# Mutating a nanobody against a family I36 peptidase inhibitor

A loop tryptophan, with its broad aromatic ring, was the landmark of this site on the target, a family I36 peptidase inhibitor from Streptomycetaceae. The binder was a nanobody whose three binding loops (CDR1 to CDR3) and framework all touched the site.

Target sequence: MHGFGYKRAAAAAAATAAGLLLGLAPTSASATSGPIAVDRGDSRCTTAGSLCVFETEWFTGRTALYRDVDTDCVTAPYGILANINMTDRPVTFYKNTDCTGPSTTEPAGNLHSWKSLGPMYSFHA

Starting nanobody: QVQLQESGGGLVQPGGSLRLSCAASGRTSGIFATSWFRQAPGKEREFVAVAITRSGLTFYADSVQGRFTVSRDDAKNTVYLQMNSLKPEDTAVYYCAISRDSSINFRYAYWGQGTQVTVSA

Backbone model:
Amino acid sequence: MHGFGYKRAAAAAAATAAGLLLGLAPTSASATSGPIAVDRGDSRCTTAGSLCVFETEWFTGRTALYRDVDTDCVTAPYGILANINMTDRPVTFYKNTDCTGPSTTEPAGNLHSWKSLGPMYSFHA
Amino acid sequence: QVQLQESGGGLVQPGGSLRLSCAASGRTSGIFATSWFRQAPGKEREFVAVAITRSGLTFYADSVQGRFTVSRDDAKNTVYLQMNSLKPEDTAVYYCAISRDSSINFRYAYWGQGTQVTVSA
């Protein structure tokens, strides 16, 4: 009846908890920072390295700022109808929330309001 | 189809002001955005400012924020760049560009021959 042998396996579970901390460390593998809710027209939307996404056409509505966008998929906080890509690389936007489905790629330095493309719900660089 | 003419450049002392004009003629309806770029000798072209027609929003490069202002006179089909507190690093040829599409690219858009601004220390 030495359930304490299992509790010495709980010391191995402490190593499993360290493994869980290592599993949580992959959040540091994504460089993308954001979203930061900003007002439309925020000057940071044209700062080098920034990506701003806009809920409504013509760069209006709720606005979210991201920096250091990388290849990891980002789920948008709402449907995106416009963007300002001041990053160094193309950013691909997707109809689905998981970087799948119909997409469009926004070149570096591009400002675009999507009239007929409809809202986009995820993106990555 | 659309002709753009930049004007208003010149020689100015540091701390001075200039107003650039971008006059559009021809088929001027449906303009989505008007943008200003500049290119200094030996440097790549850089974004200065953009005015979005429908929303009225304006955006500026960090280097000019608070010193430059874009405005429009729709009756004259003209966009202005008011440049205040000018510095030697503002010395460049200034270009305007328009887009009728729902996009404009800050790195590769350009039109015309531009107007020279020289800030002489």
């Amino acid at each position: 009846m030495h359930g304490f042998g299992y509790k010495r396996a709980a010391a191995a579970a402490a190593a499993t908890a360290a493994g869980l901390l290592l599993g949580l460390a992959p959040t540091s593998a994504s460089a993308t920072s954001g979203p930061i809710a900003v007002d439309r027209g925020d000057s940071r939307c044209t700062t080098a390295g920034s990506l701003c996404v806009f809920e409504t056409e013509w760069f209006t509505g709720r606005t979210a700022l991201y920096r250091d966008v990388d290849t990891d998929c980002v789920t948008a906080p709402y449907g995106i109808l416009a963007n300002i890509n001041m990053t160094d690389r193309p950013v691909t936007f997707y109809k689905n929330t998981d970087c799948t489905g119909p997409s469009t790629t926004e070149p570096a330095g591009n400002l675009h309001s999507w009239k007929s493309l409809g809202p986009m719900y995820s993106f990555h660089a | 189809q659309v002709q753009l003419q930049e004007s208003g450049g010149g020689l100015v002392q540091p701390g001075g002001s200039l107003r650039l004009s971008c006059a559009a003629s021809g088929r001027t309806s449906g303009i989505f955005a008007t943008s200003w770029f500049r290119q200094a000798p030996g440097k790549e072209r850089e974004f200065v400012a953009v005015a979005i027609t429908r929303s009225g929003l304006t955006f500026y490069a960090d280097s000019v924020q608070g010193r430059f202002t874009v405005s429009r006179d729709d009756a004259k089909n003209t966009v202005y760049l008011q440049m205040n507190s000018l510095k030697p690093e503002d010395t460049a040829v200034y270009y305007c560009a328009i887009s009728r599409d729902s996009s404009i690219n800050f790195r590769y858009a350009y039109w015309g021959q531009g107007t020279q601004v020289t800030v002489s220390a």

Every structure and binding outcome here came from computation, not experiment. Residues are numbered sequentially along each chain, not by an antibody scheme. Each candidate was made from the running best, initially the starting nanobody, and compared with it.

## Candidate 1: S to A at position 55

In CDR2, S55 hydrogen-bonded to the backbone of target W58. With alanine there, predicted affinity fell sharply, and serine stayed. No reliable binding pose emerged. Alanine is serine without its hydroxyl, so the missing hydrogen bond was the likely cause.

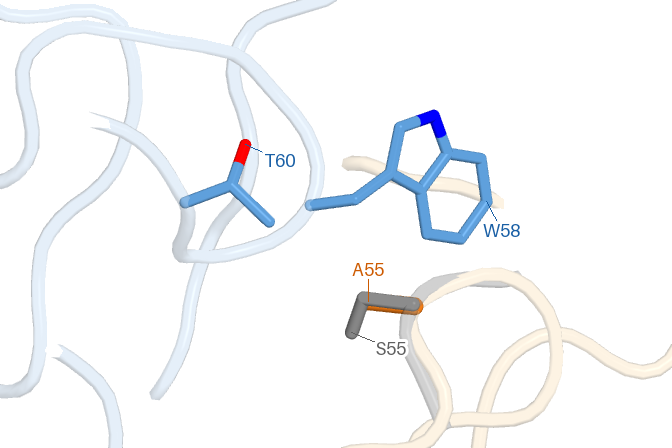
S to A at position 55, overlaid on the earlier pose, with the old side chain gray, the new one orange, and target W58 and T60 blue. Only one of the repeated predictions is pictured each time, with dashes for its possible hydrogen bonds; some don't hold up in repeat predictions, and the text doesn't count them.

## Candidate 2: S to T at position 102, F to Y at position 106

In CDR3, S102 hydrogen-bonded to target S113, while F106 lay against target M86, G109 and L111. Predicted binding was greatly reduced, and neither mutation was kept. The complex could not be modelled with confidence. A new hydroxyl may have suited the hydrophobic patch poorly, but threonine's branching could also have been responsible.

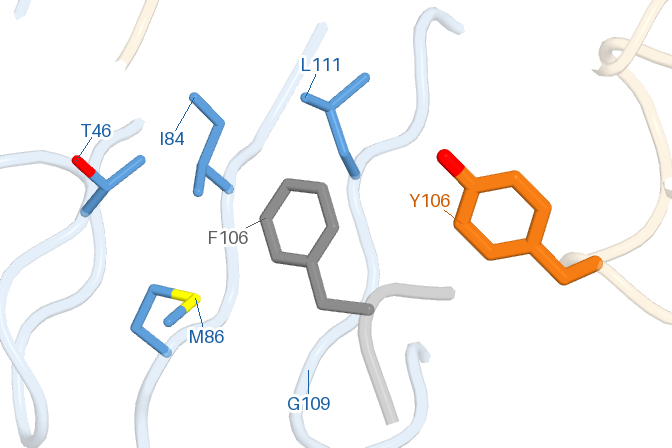
F to Y at position 106, overlaid on the earlier pose near target M86, G109 and L111.

## Candidate 3: F to L at position 106

This mutation replaced the same ring, beside target M86, G109 and L111, with a smaller aliphatic group. Predicted affinity rose, and the candidate became the running best.

L106 still touched target M86 and L111 and kept the backbone hydrogen bond with G109. Binder N105 gained contact with target G109, and binder R107 bonded to the backbone of target M86. Leucine probably preserved the hydrophobic fit while letting its neighbors settle closer.

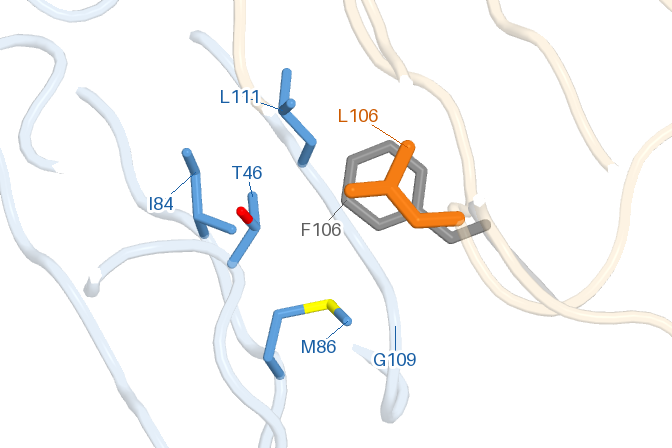
F to L at position 106, among target M86, G109 and L111.

## Candidate 4: R to Y at position 54

R54 of CDR2 rested against target W58. Tyrosine left predicted binding essentially unchanged, so arginine remained. Y54 touched the same tryptophan, suggesting that either side chain could cover it. Target W58 also gained binder S102 as a partner and lost I52, while binder F32 lost target S113.

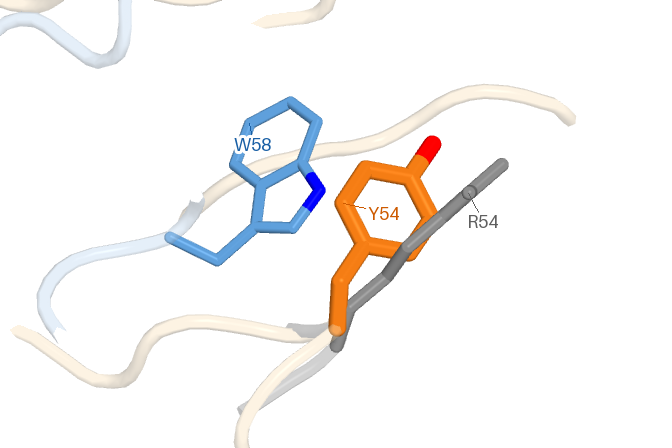
R to Y at position 54, beside target W58.

## Candidate 5: R to E at position 54

Here the binder's arginine on target W58 gave way to an opposite charge. Predicted affinity fell steeply, and the mutation was dropped. No dependable pose was found. Glutamate offers little nonpolar surface, and its carboxylate was probably a poor partner for an electron-rich ring.

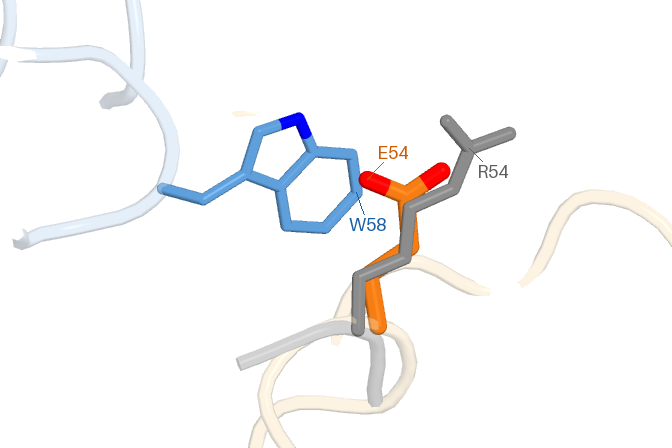
R to E at position 54, overlaid on the earlier pose beside target W58.

## Candidate 6: F to H at position 59

The binder's F59, in CDR2, contacted target G41, C45, T46 and I84. Histidine greatly reduced predicted binding and was discarded. The nanobody's placement became uncertain. This largely nonpolar patch probably favored phenylalanine over a smaller ring whose nitrogens need hydrogen-bond partners.

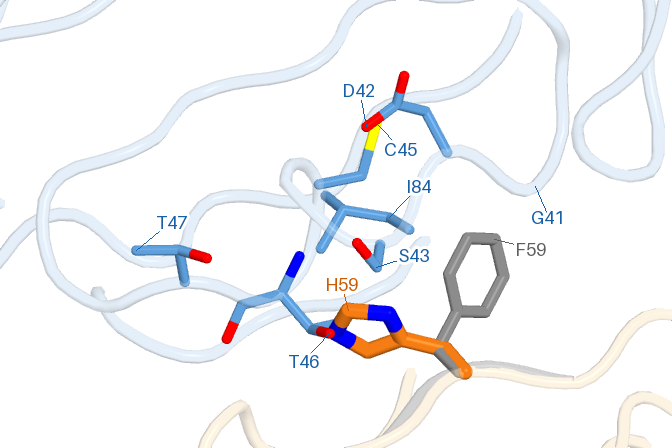
F to H at position 59, overlaid on the earlier pose near target G41, C45, T46 and I84.

## Candidate 7: L to R at position 57

L57 of CDR2 sat against target R40 and F59. Predicted affinity fell far below that of the running best, which stood. The modelled pose was unreliable, but a long, positive side chain near target R40 could have caused repulsion or crowding.

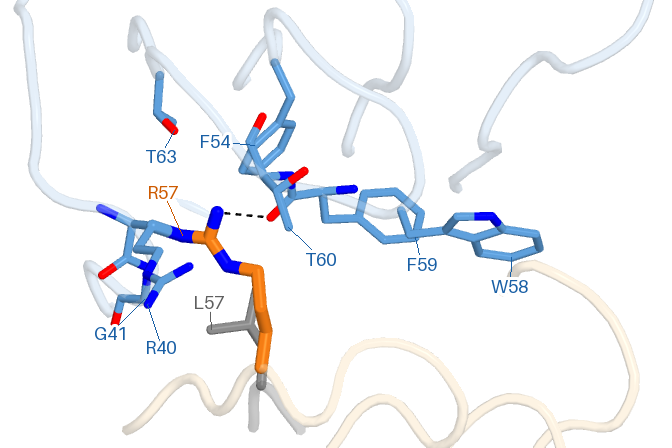
L to R at position 57, near target R40, W58 and F59.

## Candidate 8: F to M at position 32, S to H at position 102

F32 of CDR1 touched target W58, F59, L111 and S113. Binder S102 hydrogen-bonded to target H112 and S113 and touched K115. Together, the mutations improved predicted binding, and both entered the running best.

M32 touched only target W58, and binder I52 lost target L111. H102 lay against target W58, S113 and K115, keeping the backbone-to-backbone bond with S113. Its ring may have used room freed beside the tryptophan, but neither mutation was tried alone, so the credit belonged to the pair.

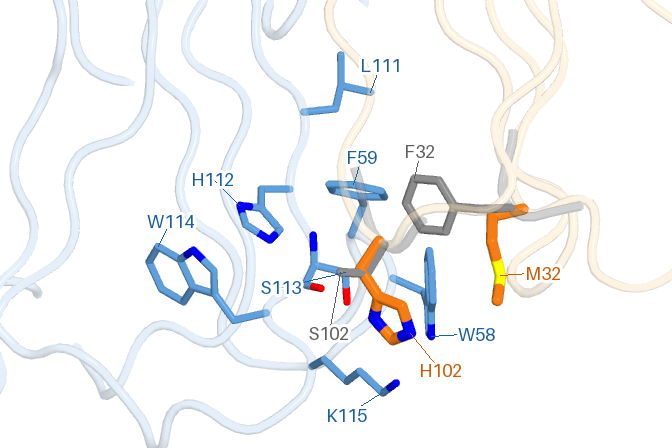
F to M at position 32 and S to H at position 102, around target W58, S113 and K115.

## Candidate 9: M to F at position 32, I to F at position 104

Binder M32 touched target W58, and I104 of CDR3 shared a backbone hydrogen bond with target L111. Predicted binding was sharply reduced, and both mutations were set aside. No trustworthy pose resulted. The restored F32 might have crowded binder H102, or F104 might have disturbed the backbone pairing.

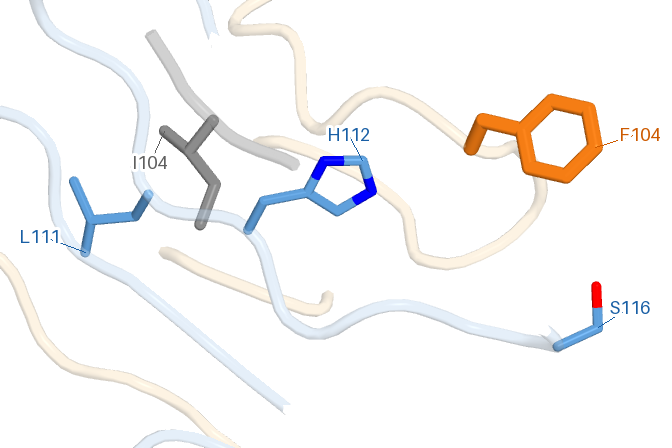
I to F at position 104, overlaid on the earlier pose near target L111 and H112.

## Candidate 10: L to H at position 106, R to Y at position 107

Binder L106 nestled against target M86 and L111, whereas R107 only grazed target T87, D88 and A108. Predicted affinity fell heavily, and the running best stood. The pose was unresolved. Polar histidine on a hydrophobic patch was a plausible cause, although the tyrosine could have contributed.

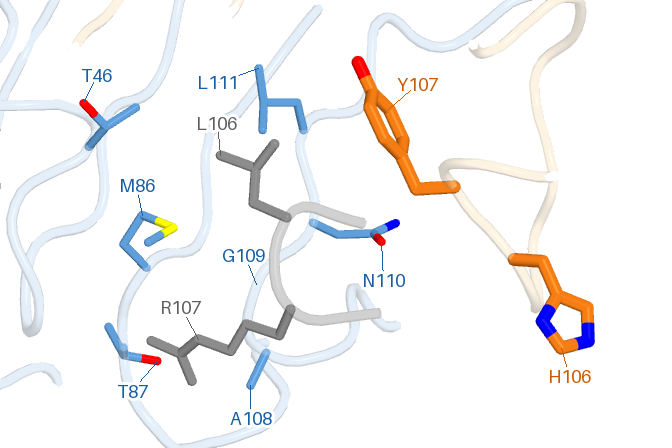
L to H at position 106 and R to Y at position 107, overlaid on the earlier pose near target M86, A108 and L111.

## Candidate 11: I to K at position 52

I52 of CDR2 leaned on target W58 and F59. With lysine, predicted binding was much reduced, so isoleucine stayed. No convincing complex formed in the model, perhaps because burying a charge against these rings cost too much lost hydration.

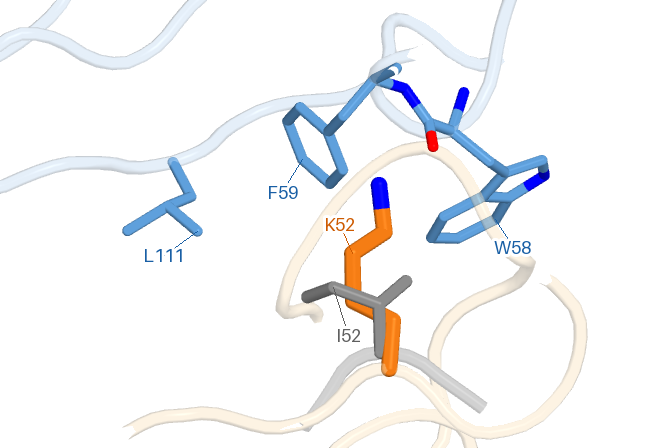
I to K at position 52, overlaid on the earlier pose near target W58, F59 and L111.

## Candidate 12: N to I at position 105

N105 of CDR3 hydrogen-bonded to target N110 and the backbone of A108. Isoleucine brought a large fall in predicted affinity and was not kept. The binding geometry was uncertain, but a hydrocarbon side chain cannot replace an amide's hydrogen bonds, which likely explained the loss.

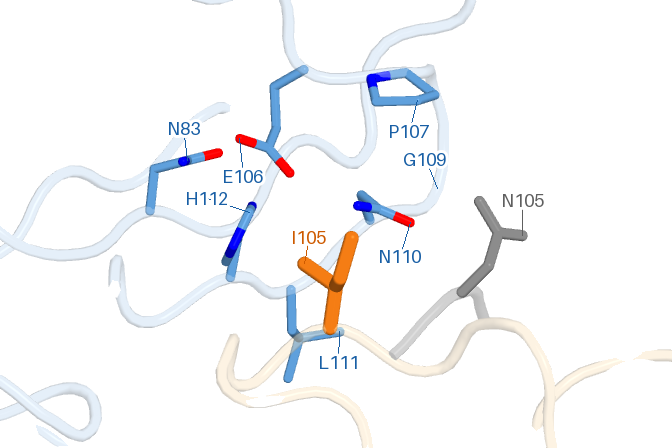
N to I at position 105, overlaid on the earlier pose near target G109, N110 and L111.

## Candidate 13: I to V at position 52, N to L at position 105

Binder I52 contacted target W58 and F59, while N105 bonded to target A108 and N110. Predicted binding was greatly reduced, and neither mutation advanced.

V52 retained both aromatic partners, but L105 traded the hydrogen bonds for contact with target L111. Binder L106 lost target M86 and its backbone bond to G109, and binder F59 lost target C45. Together with candidate 12, this pointed to the missing amide, without clearing valine.

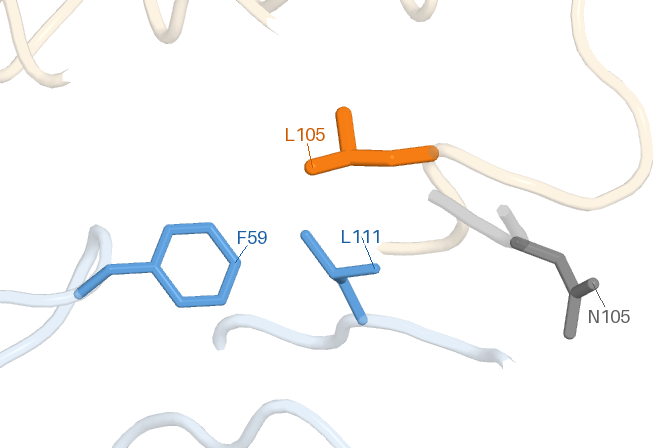
N to L at position 105, with the old binder overlaid on the new pose near target F59 and L111.

## Candidate 14: L to V at position 57

Valine shortened the CDR2 side chain that met target R40 and F59. Predicted affinity rose, making this the running best.

V57 itself only brushed the target. However, the backbone of binder S55 gained a hydrogen bond to target R40, and binder F59 reached target F54. Framework D62 bonded to target S43 while losing its packing against T47. The smaller residue apparently allowed a better fit around it.

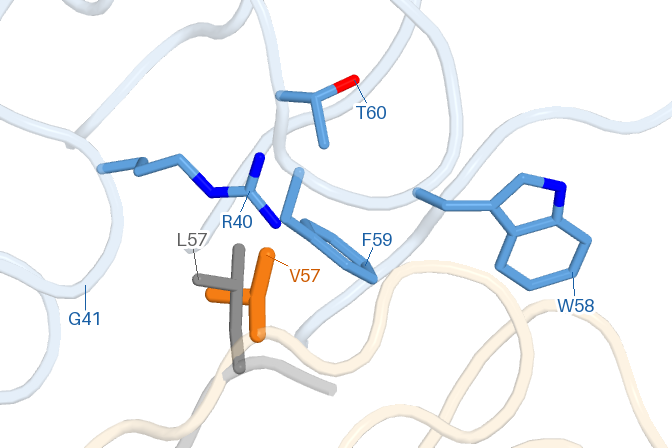
L to V at position 57, near target R40, W58 and F59.

## Candidate 15: R to L at position 54

Binder R54 still lay against target W58. Predicted binding was about the same with leucine, and arginine was retained. L54 kept the tryptophan contact, suggesting that positive charge was dispensable. Binder V57 gained contact with target R40 and binder L106 with target T46, but S55 lost its bond to target R40.

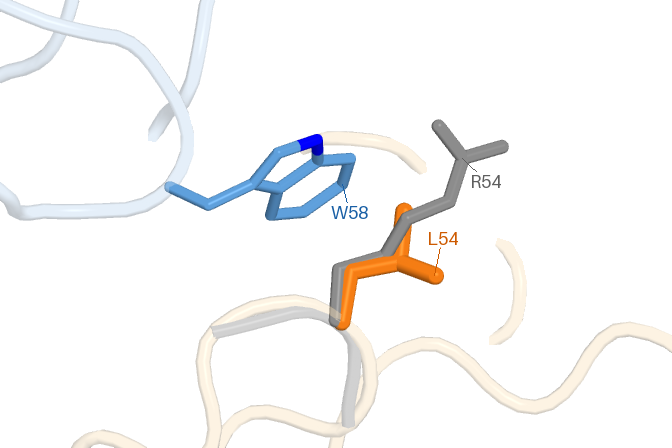
R to L at position 54, beside target W58.

## Candidate 16: N to D at position 105, L to N at position 106

Binder N105 bonded to target A108 and N110, and L106 covered target M86 and L111. Predicted affinity fell sharply, and the pair was rejected. No pose could be assigned reliably. Aspartate lacks the amide's hydrogen-bond donor, and asparagine lacks leucine's hydrophobic surface, so either could have been responsible.

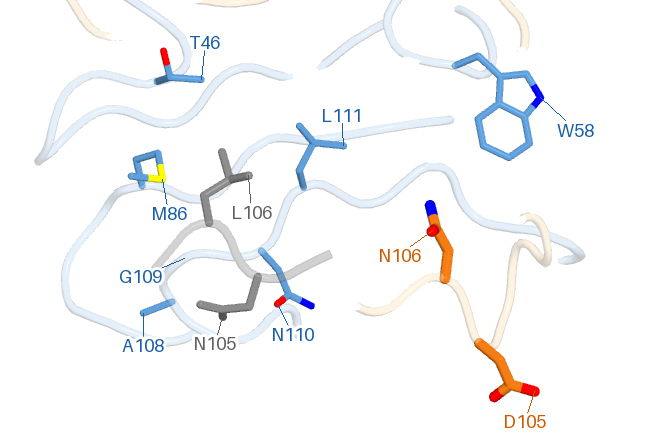
N to D at position 105 and L to N at position 106, overlaid on the earlier pose near target M86, A108, N110 and L111.

## The overall best

Candidate 14 was the overall best, with a confidently modelled interface and predicted binding far improved over the start. It carried F to M at position 32, L to V at position 57, S to H at position 102 and F to L at position 106.

Final nanobody: QVQLQESGGGLVQPGGSLRLSCAASGRTSGIMATSWFRQAPGKEREFVAVAITRSGVTFYADSVQGRFTVSRDDAKNTVYLQMNSLKPEDTAVYYCAISRDHSINLRYAYWGQGTQVTVSA

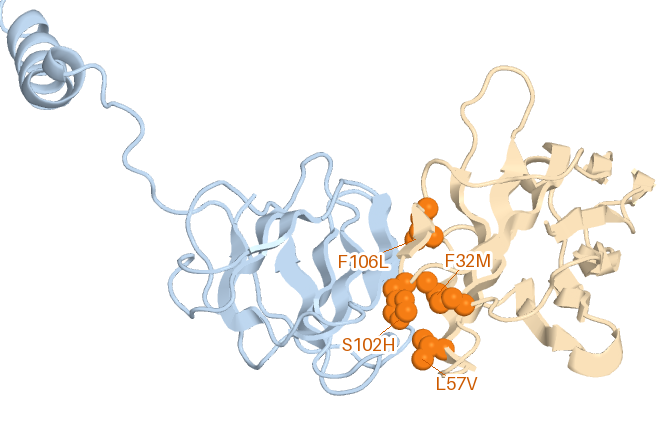
The final complex, with the target pale blue, the binder pale orange and the side chains that differ from the start as orange spheres.

## What this target wanted from a binder

Around target W58 and F59, the predictions favored a hydrophobic residue at binder position 52, a hydrogen-bonding serine at 55, and M32 paired with H102. Position 54 accepted arginine, tyrosine or leucine. Compact valine did best at 57, and the binder's F59 suited the patch around target C45, T46 and I84.

In CDR3, the backbones of positions 102, 104 and 106 paired with target S113, L111 and G109. The predictions favored asparagine at 105, bonding to target A108 and N110, and leucine at 106, against target M86 and L111.

They disfavored lysine at binder position 52, glutamate at 54, arginine at 57 and histidine at 59, along with loss of the hydroxyl at 55 or the amide at 105. More polar residues at 106 also fared poorly, though only ever alongside a second mutation.